Engineer: The target is a four-helix bundle copper-binding protein from Halomicrobium: MSQNFQSTSGQMQGTGGQMSQTGGQQMGGQGMRFSEIETPQMREMTQTIHRAAMTCEWCADQCIQEADPMMIECIQMCEDVSELAEVAETFVPRQSRFERSVLQTLQQAMQACAQECGRHSHAHCQECAEELHRATDAIQQYLSMGQQGQSMQQGQMQGSGMQGGMQMMSR

The starting minibinder is: MSNREKIRKLAELYKERRKKQREALYRLYDDSEKNGTSYEELRRLMKEALEIVKREFYAKYGERIDEILYED

Predicted structure:
């Protein structure tokens, strides 16, 4: 199989377009700018995660004010998503060694929250579920591109962790 | 103070009210599971708990909220 453009440029570089300009020349190990770290995929994912978290906070508040026991799980899951999203938003820009694990956990929480919110006809629940699906897709796309970049390094695929996360989403 | 900064400060205080409200709802829900509380009675208790938390929140923070709203 020929190495697709993912393998040769890495989608972080190819889709970033200007990552080739990020320039090993400035980089000397200390001249890196945030714009050289932030790929379009990272930006898209981060913005979508943030929007989903804001929507979850709003949805949770709406559910609280309804004073309805049927909404308890929605409240819990929306708050869980919001807390995990806050962690992800700090880990991703730092490229924490734990960013992948946090993103996979957040993705699982978002899927569960969207399923629970989707059971309710309230407009705030439906809007929250929609934003969560967008964020789940953005996370999946980001993680897949990172995985393809790693495969250029000898095809070391992470074990079931990466594949398990995607399989969880399909469930 | 800018409106953005006022909104940020108020949002932090209202996070505390929301946290106390959801914790009260969780406690009532957990107790209802143990005690077999009817759906209608649980809803009534939840409405009451939200108002109690709201009243206590404004008793504690009302002056600070006013200061943020009218800070020059």
């Amino acid at each position: 199989m020929s190495q697709n453009f993912q393998s040769t440029s890495g989608q972080m570089q190819g889709t970033g377009g200007q990552m080739s300009q990020t320039g090993g020349q400035q980089m000397g190990g200390q001249g890196m700018r945030f714009s050289e770290i932030e790929t379009p995929q990272m930006r898209e994912m981060t913005q979508t995660i943030h929007r989903a978290a804001m929507t979850c906070e709003w949805c949770a508040d709406q559910c609280i004010q309804e004073a309805d026991p049927m909404m308890i799980e929605c409240i819990q899951m929306c708050e869980d998503v919001s807390e995990l999203a806050e962690v992800a938003e700090t880990f991703v820009p730092r490229q924490s060694r734990f960013e992948r694990s946090v993103l996979q956990t957040l993705q699982q929480a978002m899927q569960a929250c969207a399923q629970e919110c989707g059971r309710h006809s309230h407009a705030h629940c439906q809007e929250c579920a929609e934003e969560l699906h967008r964020a789940t897709d953005a996370i999946q796309q980001y993680l897949s591109m990172g995985q393809q970049g790693q495969s250029m390094q000898q095809g070391q695929m992470q074990g079931s962790g990466m594949q398990g996360g995607m399989q969880m989403m399909s469930r | 103070m800018s409106n953005r900064e006022k909104i940020r400060k108020l949002a932090e205080l209202y996070k505390e009210r929301r946290k106390k409200q959801r914790e009260a709802l969780y406690r009532l829900y957990d107790d209802s599971e143990k005690n077999g509380t009817s759906y209608e009675e649980l809803r009534r208790l939840m409405k009451e708990a939200l108002e109690i938390v709201k009243r206590e929140f404004y008793a504690k923070y009302g002056e600070r909220i006013d200061e943020i709203l009218y800070e020059d």

Analyst: Every structure and binding outcome here is computed rather than measured.

Engineer: Does R22A+Y26F+R43Q in the binder improve or worsen binding?

Analyst: It improves predicted binding and becomes the template. On helix 1, Ala22 gives up a salt bridge to target Glu79, while Phe26 keeps tyrosine's packing. On helix 2, Gln43 keeps the hydrogen bond to target Ala67's backbone but loses Glu66's. Binder Lys15 and Arg17 gain bridges to target Glu86 and Asp61, which may outweigh the losses.

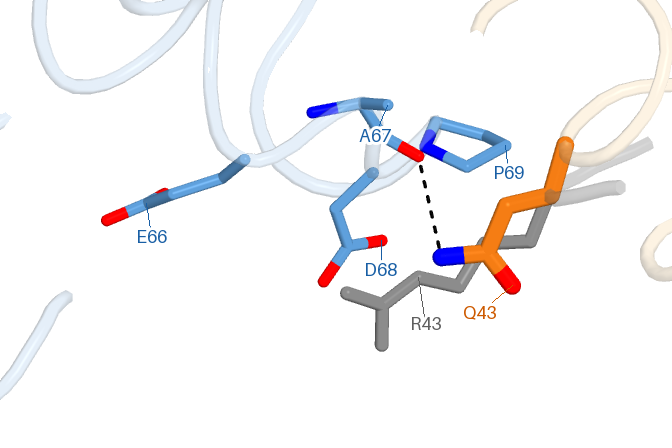
R43Q beside target Glu66 to Pro69, with the old side chain gray, the new orange and target residues blue. Only one of the repeated predictions is pictured each time, with dashes for its possible hydrogen bonds; only those that persist from model to model count as bonds in the text.

Engineer: Is R17F+Q43F+L50N likely to hurt the interaction?

Analyst: Yes, badly; no reliable bound structure is predicted. Phe17 cannot replace arginine's bridge to target Asp61, Phe43 may crowd the target loop at Ala67, and polar Asn50 probably suits target Ile64 less than leucine does.

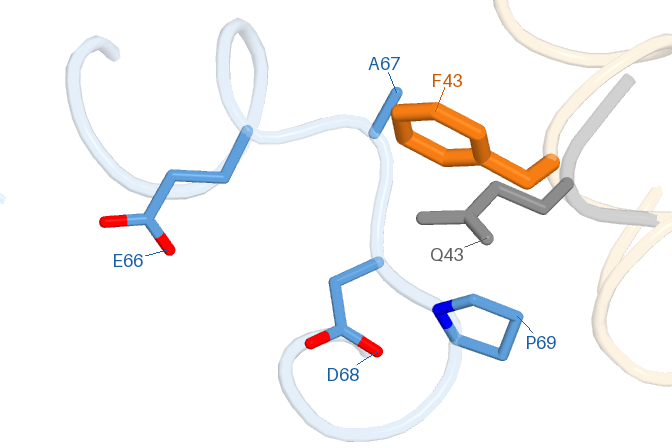
Q43F laid onto the template's pose, beside target Glu66 to Pro69.

Engineer: What is the expected affinity change for R18K+Y39I+K47Y?

Analyst: A large decrease, with the binder's placement uncertain. In the template, Arg18 on helix 1 bridges to target Glu79, while on helix 2 Tyr39 hydrogen-bonds to target Asp68 and Lys47 touches target Ala67. Lys18 keeps the charge but lacks arginine's broad, flat tip, and Ile39 has no hydroxyl; either could matter.

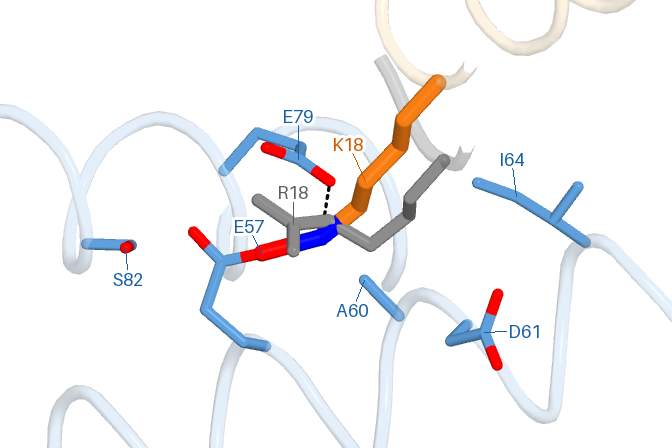
R18K among target Glu57, Asp61, Ile64 and Glu79.

Engineer: How does K15R+R17K+Q43F affect the bound state?

Analyst: It is predicted to be strongly destabilised, with no clear arrangement. The first two mutations preserve the charges facing target Glu86 and Asp61, so I suspect Phe43, which again replaces a hydrogen-bonding side chain with a bulky ring.

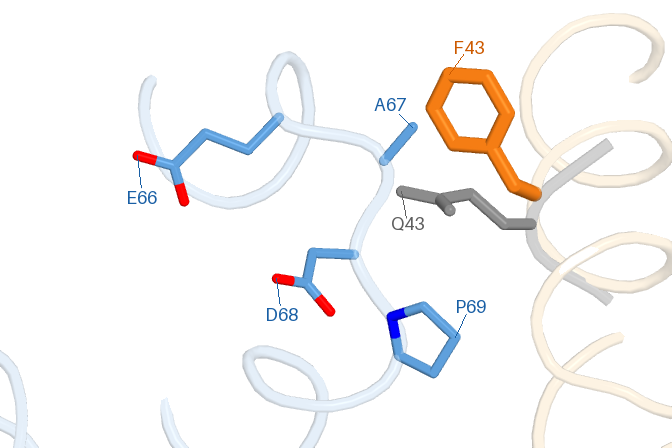
Q43F superimposed on the template's pose, near target Ala67 and Pro69.

Engineer: Does R18E+A22E bind more tightly than the template?

Analyst: No, predicted binding is far weaker, and no dependable complex emerges. The mutant removes Arg18's bridge and puts two negative charges near target Asp61 and Glu79, so repulsion is a likely cause.

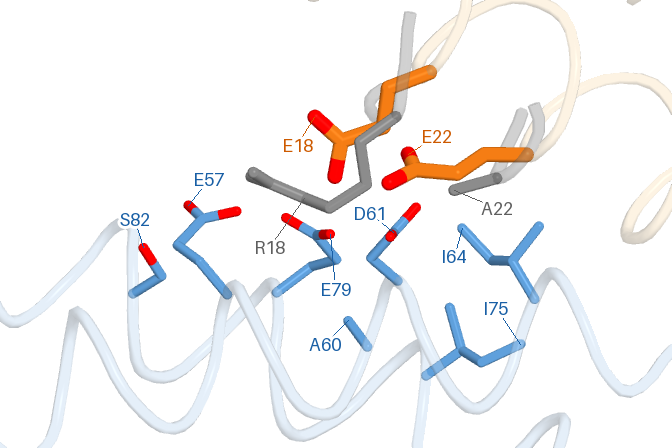
R18E+A22E with target Asp61, Ile64, Ile75 and Glu79.

Engineer: Would swapping the template for E12P+K15R improve our hit?

Analyst: Yes, a predicted improvement, and both mutations carry forward. On helix 1, Lys15 bridges only to target Glu86, whereas Arg15 also reaches target Glu57, as does a new bridge from binder Arg18. That richer charge network may explain it. Position 12 has no lasting target contact before or after, so contacts cannot reveal proline's contribution.

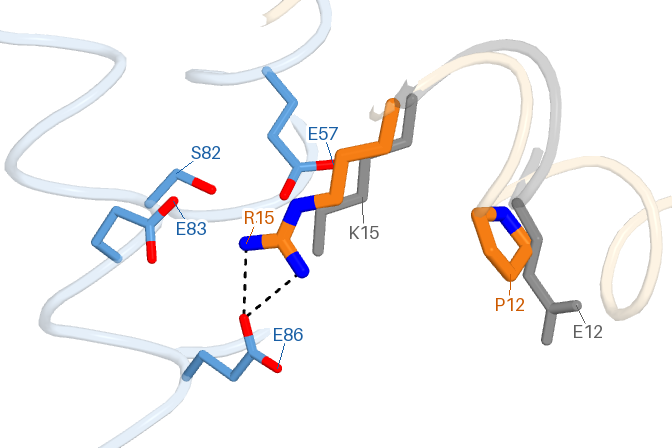
E12P+K15R with target Glu57, Ser82, Glu83 and Glu86.

Engineer: Can you tell me whether R18K+Q21F+Y39H improves or worsens binding?

Analyst: It greatly worsens predicted binding, leaving the docking unresolved. Binder Arg18's bridges to target Glu57 and Glu79 are at stake, along with hydrogen bonds from Gln21 to target Gln65 and Tyr39 to target Asp68. Phenylalanine cannot supply such a bond, and histidine may fall short.

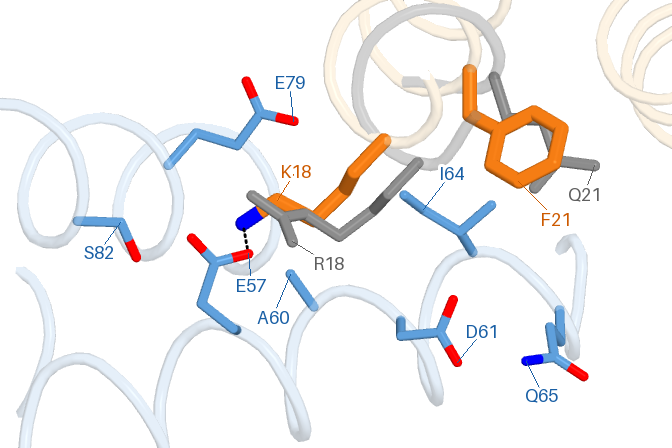
R18K+Q21F near target Glu57, Ile64, Gln65 and Glu79.

Engineer: Is R15K+R18N+A22M likely to hurt?

Analyst: Yes, severely, by prediction. Met22 packs against target Ile75 and Glu79, but binder positions 15, 18 and 19 all lose their salt bridges, and Asn18 manages only a hydrogen bond to target Asp61. Extra packing apparently cannot replace the charge pairing.

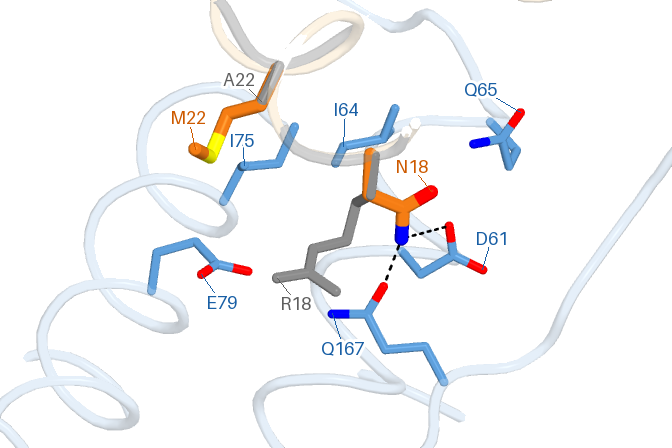
R18N+A22M, with the old binder laid onto the new pose, near target Asp61, Ile75 and Glu79.

Engineer: What affinity change is expected for A22I+Y39Q?

Analyst: A large decrease. Ile22 rests against target Ile64, Ile75 and Glu79, which alanine only grazes. However, Gln39 loses tyrosine's bond to target Asp68 and most of its packing, and binder Arg15 and Arg17 lose their bridges. The missing ring or the added bulk might shift the binder.

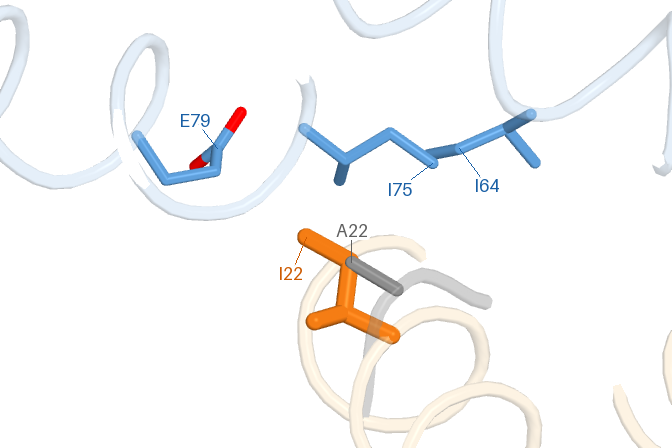
A22I against target Ile64, Ile75 and Glu79.

Engineer: How would you characterise the impact of R15N+L42E?

Analyst: The modelled bound state is greatly destabilised, with no trustworthy geometry. Neutral Asn15 cannot form salt bridges to target Glu57 and Glu86. On helix 2, Glu42 puts a charge where leucine covers target Pro69, probably a poor match for that nonpolar ring.

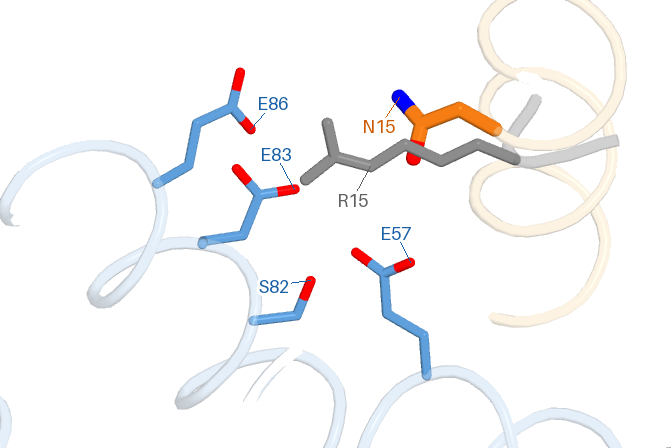
R15N laid onto the template's pose, near target Glu57 and Glu86.

Engineer: Does R18Q+Q43A bind more tightly?

Analyst: No, computed binding is much weaker. Gln18 still touches target Ile64 but forms no salt bridges, and binder Arg17 loses its bridge too. Ala43 still touches target Pro69 but drops the backbone hydrogen bond. The lost polar contacts plausibly account for it.

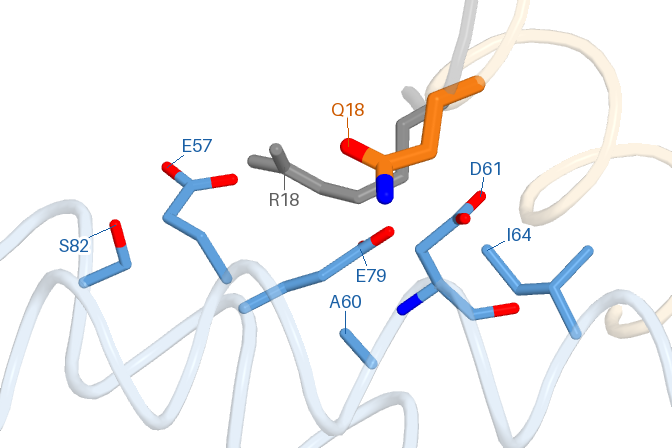
R18Q among target Glu57, Asp61, Ile64 and Glu79.

Engineer: Would switching to R15K+Y29H+L50V improve our hit?

Analyst: No, it is predicted to be a lateral change, so the template stays. Lys15 keeps target Glu86 but loses Glu57, His29 on helix 1 meets target Ile72 as tyrosine does, and Val50 keeps target Ile64 but loses Gln65. The remaining contacts seem sufficient, although binder Arg18 and Phe26 also shed some.

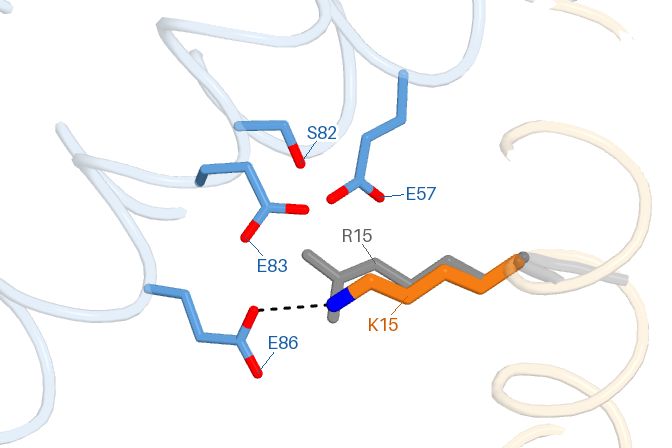
R15K near target Glu57 and Glu86.

Engineer: Does Y39H+M46V improve or worsen binding?

Analyst: It sharply worsens predicted binding, and the complex is poorly defined. On helix 2, Tyr39 engages target Asp68, Pro69 and Met70, while Met46 spans target Ala67, Pro69 and Ile72. The shorter replacements probably cannot cover this loop and the adjoining helix.

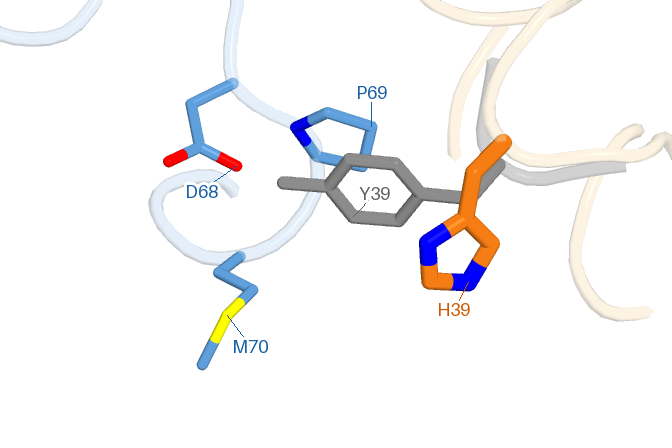
Y39H laid onto the template's pose, beside target Asp68, Pro69 and Met70.

Engineer: Could you tell me whether R17Y+Y29T+M46S is likely to hurt?

Analyst: Yes, heavy damage is predicted, with no convincing placement. Tyr17 lacks the charge that pairs with target Asp61, and small, polar Thr29 and Ser46 probably leave target Ile72 less covered than the larger originals do.

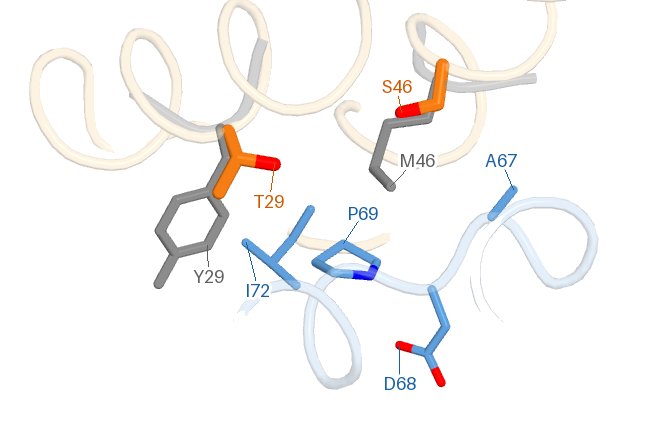
Y29T+M46S laid onto the template's pose, near target Ala67, Pro69 and Ile72.

Engineer: What is the expected affinity change for R18Q+F26Q+L50T?

Analyst: A steep decrease, without a reliable structure. Besides removing Arg18's charge, this mutant puts polar groups where Phe26 meets target Ile72, Ile75 and Gln76 and where Leu50 meets target Ile64 and Gln65. Both charge pairing and hydrophobic packing probably suffer.

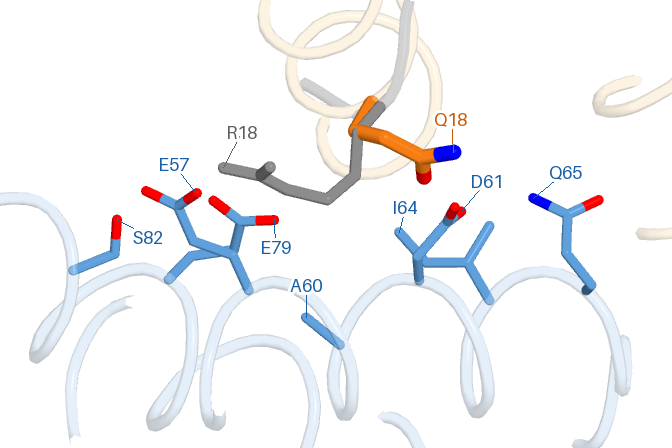
R18Q laid onto the template's pose, among target Glu57, Asp61 and Glu79.

Engineer: What does R18N+L42I do to the bound state?

Analyst: It is predicted to be destabilised. Ile42 preserves leucine's contact with target Pro69, but short, neutral Asn18 loses both bridges and only brushes the target, making it the likelier cause. Binder Gln43 also lets go of target Ala67 and Pro69.

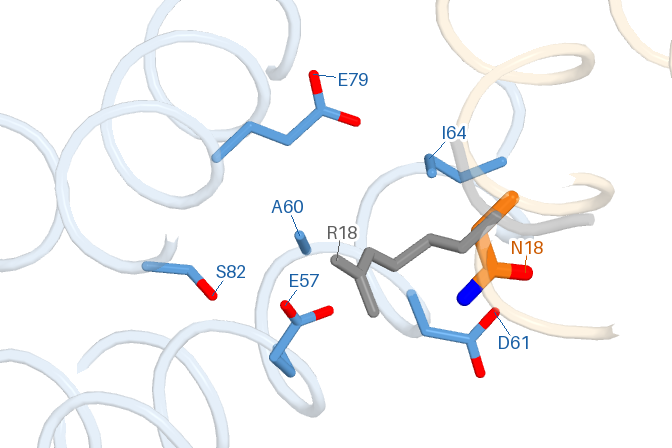
R18N among target Glu57, Asp61, Ile64 and Glu79.

Engineer: Does R15K+Y29H+D30A bind more tightly than the template?

Analyst: No, predicted binding is essentially unchanged, and the template stays. Lys15 holds target Glu86, His29 holds target Ile72, and position 30 on helix 1 makes no lasting contact either way. Losing the bridges from binder positions 15 and 18 to target Glu57 again seems tolerable.

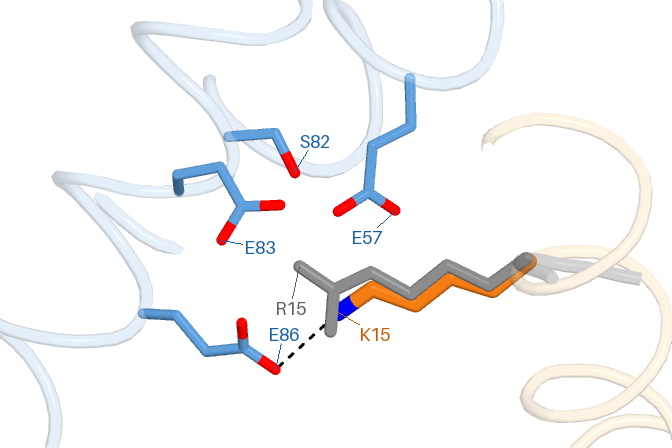
R15K with target Glu57, Ser82, Glu83 and Glu86.

Engineer: Would swapping the template for L25N+Q43Y improve our hit?

Analyst: No, it is a major predicted setback, with no settled binding mode. On helix 1, Asn25 puts a polar amide where leucine lies against target Ile64. Tyr43 may crowd the target loop, where glutamine bonds to Ala67's backbone.

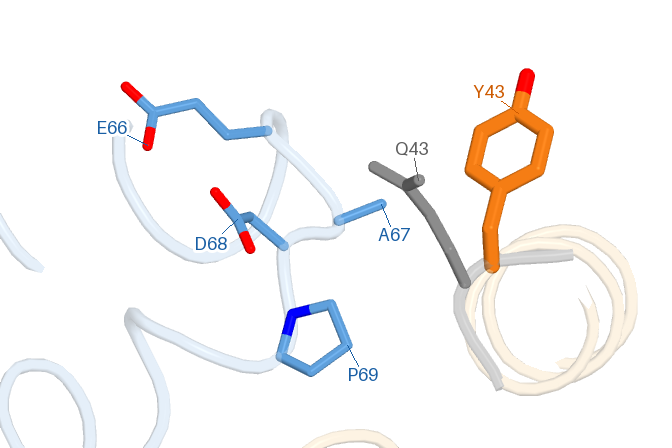
Q43Y laid onto the template's pose, beside target Glu66 to Pro69.

Engineer: Which design comes out best?

Analyst: The one carrying E12P+K15R+R22A+Y26F+R43Q, which has a confidently modelled interface and is predicted to bind far better than the start: MSNREKIRKLAPLYRERRKKQAEALFRLYDDSEKNGTSYEELQRLMKEALEIVKREFYAKYGERIDEILYED

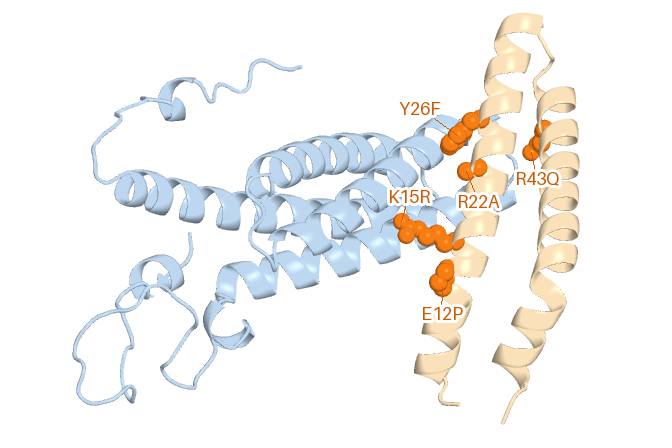
The final complex, with the target pale blue, the binder pale orange and side chains changed from the start as orange spheres.

Engineer: What does this target want from a binder?

Analyst: The mutations always come in groups, so individual roles are inferred. The predictions favour positive charges at binder positions 15, 17, 18 and 19, facing target Glu57, Asp61, Glu79, Glu83 and Glu86. Arg18 looks central, since every mutant replacing it fares worse, even with lysine. Position 15 can accept lysine or arginine.

They also favour hydrophobic cover over target Ile64, Pro69, Ile72 and Ile75, supplied by binder Leu25, Phe26, Tyr29, Leu42, Met46 and Leu50, with His29 and Val50 apparently tolerated. Around the target loop, they favour hydrogen bonds from binder Gln21, Gln43 and especially Tyr39. Small alanine suffices at 22.

The changes to avoid, on these predictions, are acidic residues at binder positions 18, 22 or 42, aromatic rings at 43, replacing Tyr39, and shortening Met46 or putting polar side chains at 25, 26 or 50.